# Designing a minibinder for the Kelch-like protein 10 BTB domain

The target is the BTB domain of human Kelch-like protein 10.

Target sequence: CDVVIKVNGFEFSAHKNILCSCSSYFRALFTSGWNNTEKKVYNIPGISPDMMKLIIEYAYTRTVPITP

Starting binder: NHLLLMLGGLSKKQKKQVIILELYLLAIILETIKRAKKALKKAKKKKDKKKIKIIKKIIKRFKKVAREDIRDLKKYFKDDKIMKILKEIERQL

All structures and binding effects here are model predictions, and experiments might show otherwise.

## Binder helices 2 and 3

In step 1, changing binder Tyr24 to Gln and Val65 to Ala is predicted to enhance affinity relative to the starting design. On helix 2, the slimmer Gln24 keeps contact with target Met51 and adds Ile47. On helix 3, Ala65 stays against target Ser24 and gains a backbone hydrogen bond to it. Smaller side chains may let the helices settle closer. Both edits carry forward into the incumbent, the best design so far.

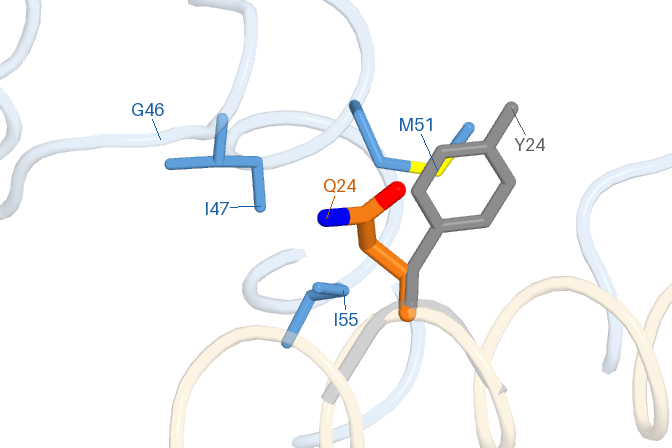
Tyr24 to Gln near target Ile47 and Met51, with the old side chain gray, the new one orange and target residues blue. Only one of the repeated predictions is pictured each time, with dashes for its possible hydrogen bonds; the description keeps to bonds found in a majority of the models.

Step 2 changes Lys13 to Val, Ile28 to Tyr, Arg35 to Asp and Arg61 to Leu, and the predicted effect on binding is a large reduction. No reliable docking emerges. In the incumbent, Ile28 nestles against target Tyr25 and Ile47, where a tyrosine may be too bulky, though the other edits could also contribute.

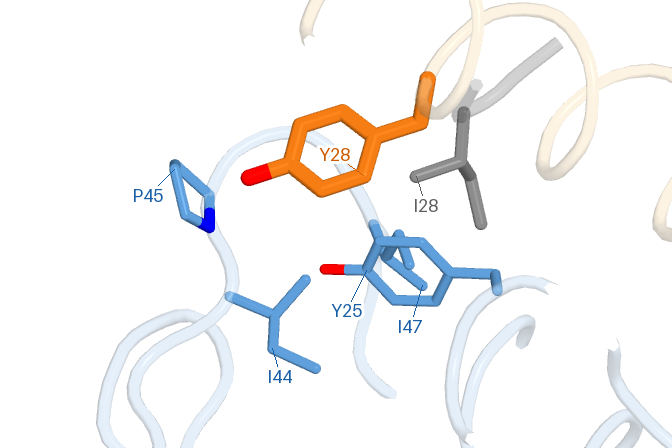
Ile28 to Tyr beside target Tyr25, Ile44 and Ile47.

In step 3, with Leu25 to Val, Arg61 to Thr, Phe62 to Tyr and Glu68 to Asp, the modelled complex forms less readily. Its arrangement is uncertain. Valine may fall short of target Ile55, which Leu25 reaches, while Tyr62 brings a hydroxyl to a largely nonpolar patch formed by target Tyr25, Ala28 and Leu29.

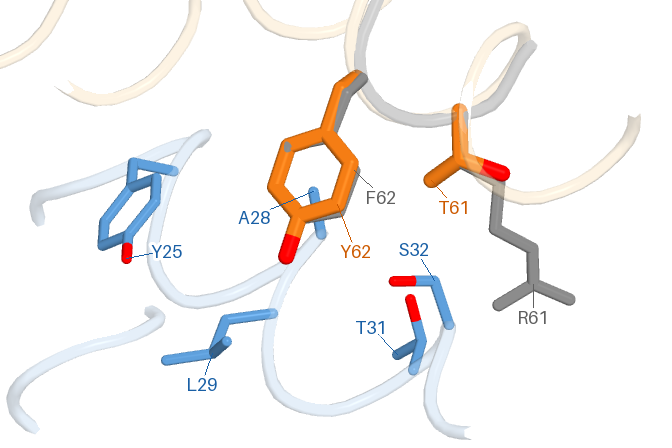
Phe62 to Tyr and Arg61 to Thr near target Tyr25, Ala28, Leu29 and Thr31.

For step 4, Val18 to Asp and Gln24 to Gly, the predicted binding outlook is strongly negative. The binder cannot be placed with confidence. Aspartate puts a charge where Val18 meets target Val64, and glycine removes the side chain touching target Ile47 and Met51. Both are also poor helix formers.

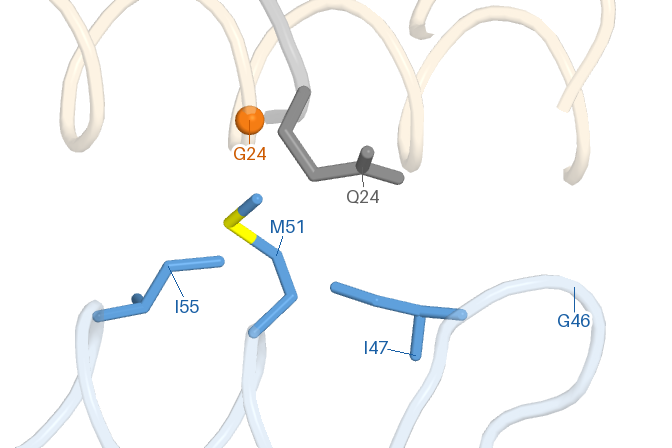
Gln24 to Gly near target Ile47 and Met51.

Following step 5, Leu21 to Ile, Leu25 to Ile, Phe62 to Pro and Asp69 to Lys, the binder is expected to bind far less tightly. No dependable complex results. Proline probably disrupts helix 3, and lysine replaces the carboxylate that hydrogen bonds to target Ser24. Either could mask the subtler reshaping of Leu21, which lies against target Leu54 and Tyr58.

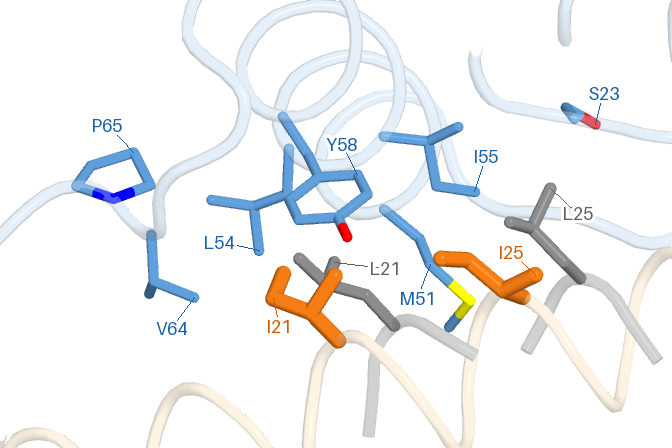
Leu21 to Ile and Leu25 to Ile near target Leu54, Ile55 and Tyr58.

## Helix 1 and the rim of the interface

The step 6 variant, Met6 to Glu with Arg35 to Tyr, is predicted to show weaker binding than the incumbent. Met6, on helix 1, rests against target Arg62, but Glu6 only grazes it despite the complementary charge. Tyr35 loses the arginine's contact with target Pro45. Binder Glu68 gains a salt bridge to target Arg27, apparently too little to offset these losses and that of the Asp69 hydrogen bond.

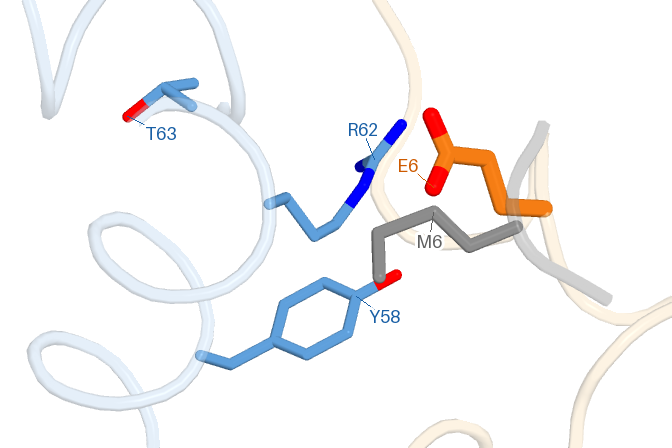
Met6 to Glu beside target Tyr58 and Arg62.

In step 7, changing Lys13 to Arg, Leu25 to Met, Arg35 to Phe and Asp69 to Val is predicted to reduce affinity sharply. The binding geometry is unresolved. Methionine preserves the nonpolar character of position 25, whereas Val69 has no side-chain group to hydrogen bond with target Ser24. That makes Val69 a suspect, although nothing isolates it.

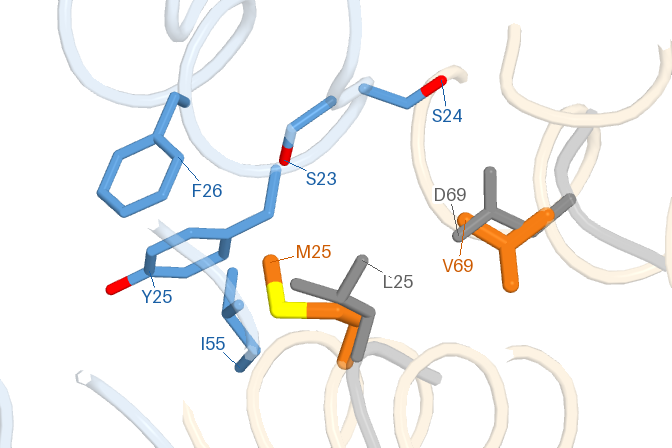
Leu25 to Met and Asp69 to Val near target Ser24, Tyr25 and Ile55.

Step 8 changes Asn1 to Arg, Leu3 to Phe, Leu21 to Phe and Phe62 to Trp, and the computed effect on binding is a reduction. The rings find new partners: Phe3 reaches target Cys22 and Ile55, Phe21 moves to target Ile47, Met51 and Ile55, and Trp62 adds target Ser32. However, the binder shifts, separating Gln24 from target Met51 and Leu25 from target Ile55. The added bulk seems to displace useful packing.

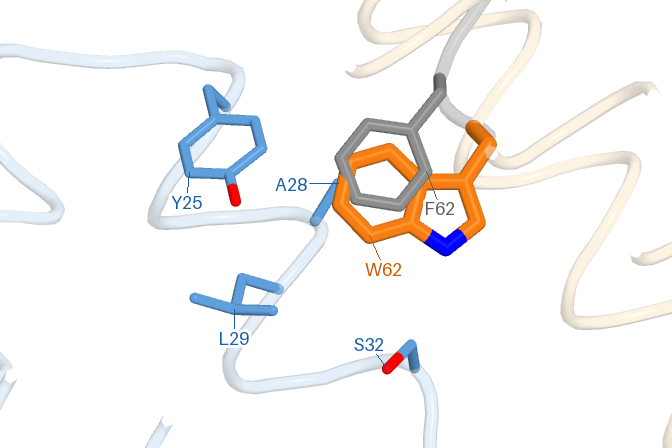
Phe62 to Trp beside target Tyr25, Ala28, Leu29 and Ser32.

## The surface around target Tyr25 and its flanks

In step 9, with Gln14 to Asn and Ile29 to Phe, the modelled complex forms more readily. Phe29, on helix 2, keeps contact with target Tyr25 and extends to Ser24, while Ala65 leaves that serine. Nearby, Ile28 now reaches target Ile44, and Glu31 meets target Pro45 and Gly46. Asn14 has no lasting contact, so the broad aromatic side chain is the likelier contributor. Both edits join the incumbent.

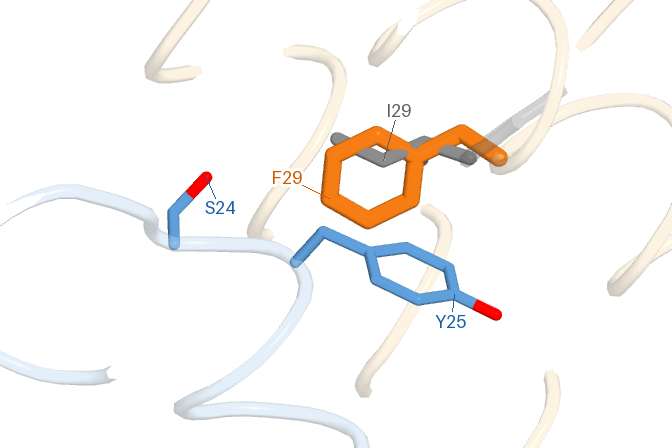
Ile29 to Phe beside target Ser24 and Tyr25.

For step 10, Leu3 to Phe, Leu10 to Lys, Val18 to Ile and Asp69 to Leu, the predicted binding outlook is strongly negative. No trustworthy placement is found. Lys10 brings positive charge near target Arg62, and Leu69 gives up the hydrogen bond to target Ser24, but their shares cannot be separated.

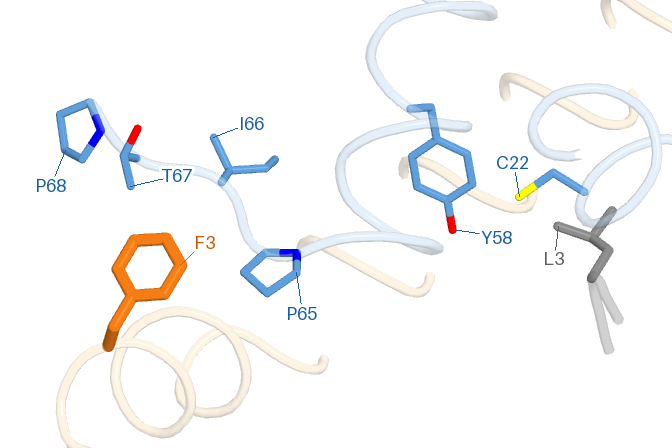
Leu3 to Phe, laid onto the earlier design's pose, with target Cys22, Tyr58 and Pro65.

Following step 11, Leu25 to Ile, Phe29 to Arg, Ala39 to Val and Arg61 to Glu, the binder is expected to bind far less tightly. Its position is again uncertain. Arg29 substitutes a charge for the ring against target Tyr25, a plausible cost. Arg61's side-chain hydrogen bond to target Thr31 is also given up, with unknown effect.

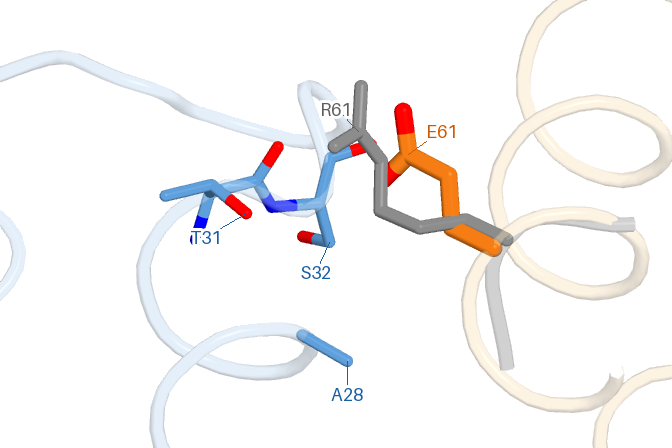
Arg61 to Glu, laid onto the earlier design's pose, near target Ala28, Thr31 and Ser32.

The step 12 variant, His2 to Asn with Leu4 to Phe, is predicted to show binding on par with the incumbent. Asn2 loses the histidine's contact with target Ser21, and position 4 makes no sustained contact in either form. These helix 1 positions appear to matter little at this stage, and the incumbent stays.

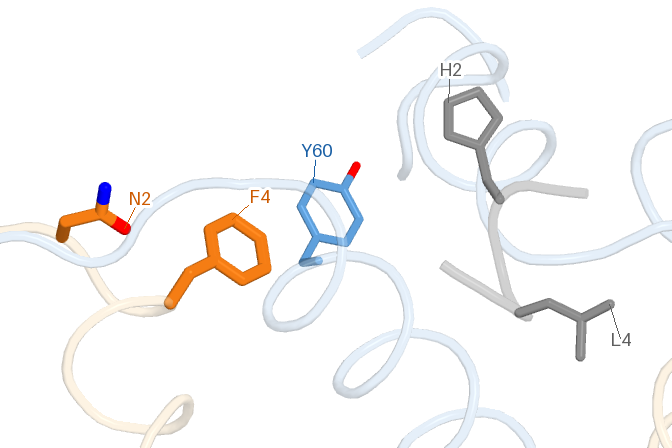
Leu4 to Phe and His2 to Asn with target Tyr60, the old binder laid onto the new pose.

In step 13, changing Leu5 to Phe, Leu7 to Val, Ile28 to Leu and Thr32 to Asp is predicted to enhance affinity. Positions 5 and 7 stay clear of the target. Leu28 retains target Tyr25, Ile44 and Ile47, and Asp32, like the threonine, hydrogen bonds to Tyr25. Leucine's shape or a stronger acceptor may help, but the contacts do not clearly explain the gain. All four edits carry forward.

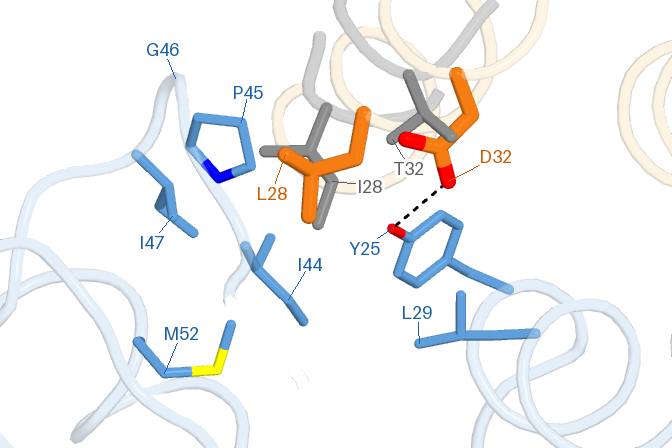
Ile28 to Leu and Thr32 to Asp around target Tyr25, Ile44 and Ile47.

Step 14 changes Leu25 to Met, Leu28 to Ile, Arg35 to Ala and Arg61 to Lys, and the predicted effect on binding is a large reduction. Ile28 loses target Ile44, Met25 trades target Tyr25 for Ser23, and Ala35 no longer brushes target Pro45. Lys61 keeps the hydrogen bonding to target Thr31. Looser packing near Ile44 may contribute, though these modest differences hardly explain so large a drop.

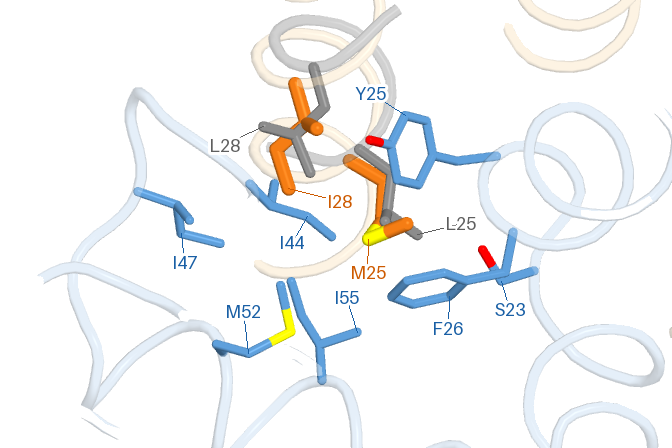
Leu28 to Ile and Leu25 to Met near target Tyr25, Ile44, Ile47 and Ile55.

## The binder's amino terminus and helix 2

In step 15, with His2 to Asn and Phe29 to Asp, the modelled complex forms less readily. Asp29 still touches target Tyr25 but loses Ser24 and Ala28, and the binder shifts. The earlier tolerance of Asn2 points toward the missing ring. However, His2 in this incumbent hydrogen bonds to the backbone of target Ser21 and touches Cys22, so its removal may now cost more.

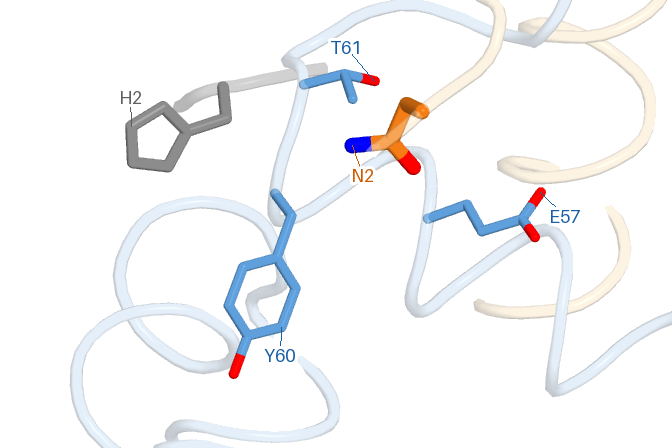
His2 to Asn with target Glu57, Tyr60 and Thr61, the old binder laid onto the new pose.

For step 16, His2 to Arg, Leu21 to Trp, Leu28 to Ile and Asp32 to Leu, the predicted binding outlook is strongly negative. No credible docking is obtained. Tryptophan may crowd the site Leu21 occupies against target Leu54, Ile55 and Tyr58, and Leu32 cannot reproduce the hydrogen bond to target Tyr25.

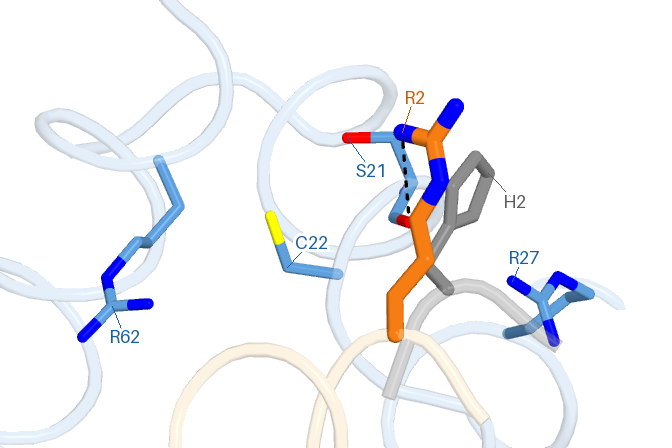
His2 to Arg near target Ser21, Cys22, Arg27 and Arg62.

Following step 17, Asn14 to Gln, Gln17 to Phe, Leu25 to Met and Arg61 to Glu, the binder is expected to bind more tightly. Phe17 expands the glutamine's contact with target Val64 to include Leu54, Pro65 and Ile66. The restored Gln14 lies along target Val64, Ile66 and Pro68 and hydrogen bonds to the Ile66 backbone. This new grip probably outweighs the loss of hydrogen bonding to target Thr31. Met25 keeps target Ile55. All four edits are retained, so Met25 and Glu61, both seen in weaker variants, are tolerated in this setting.

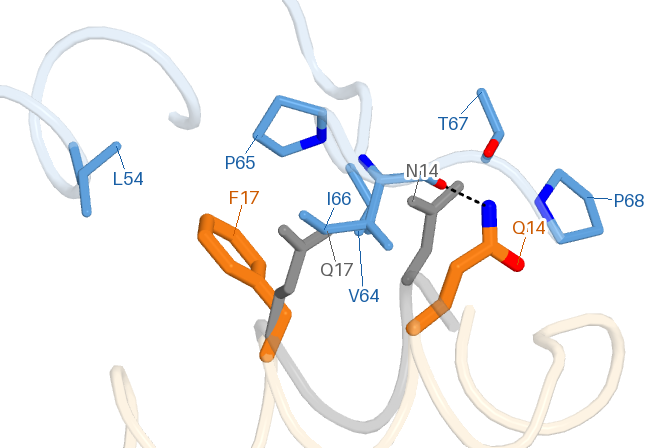
Gln17 to Phe and Asn14 to Gln against target Leu54, Val64, Pro65, Ile66 and Pro68.

## What the target asks of a binder

The step 17 design is the best overall, with a confidently modelled interface and far better predicted binding than the start.

Final binder: NHLLFMVGGLSKKQKKFVIILELQMLALFLEDIKRAKKALKKAKKKKDKKKIKIIKKIIKEFKKAAREDIRDLKKYFKDDKIMKILKEIERQL

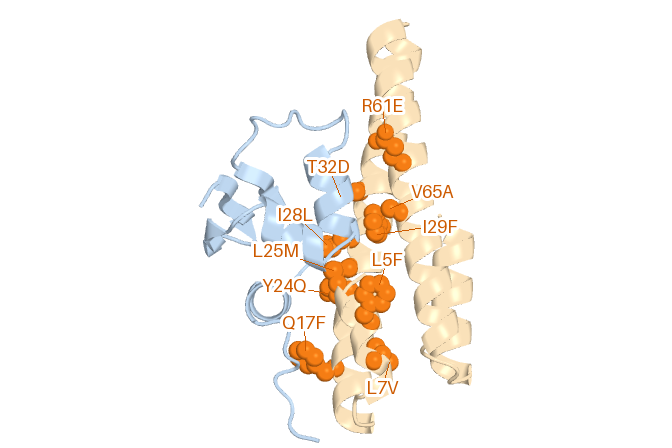
The final complex, with the target pale blue, the binder pale orange and side chains that differ from the start as orange spheres.

The predictions favor a mostly nonpolar face on binder helix 2, although grouped edits make each preference an inference. That face offers aromatic rings at position 17, for target Leu54 and Val64 to Ile66, and at position 29, for target Ser24, Tyr25 and Ala28. Leucine at 28 fits target Tyr25, Ile44 and Ile47, and leucine or methionine at 25 covers target Ile55. Met6 on helix 1 and Phe62 on helix 3 add flanking packing.

The favored polar side chains have specific partners: Gln14 and Gln24 with the backbone of target Ile66 and Gly46 respectively, Asp32 with target Tyr25, and Asp69 with target Ser24. Binder Arg61's bonds to target Thr31 appear dispensable. The predictions argue against charge at binder positions 18 and 29, large rings at 21 and 28, glycine or proline within the contacting helices, and replacements that remove the hydrogen-bonding groups at 32 and 69.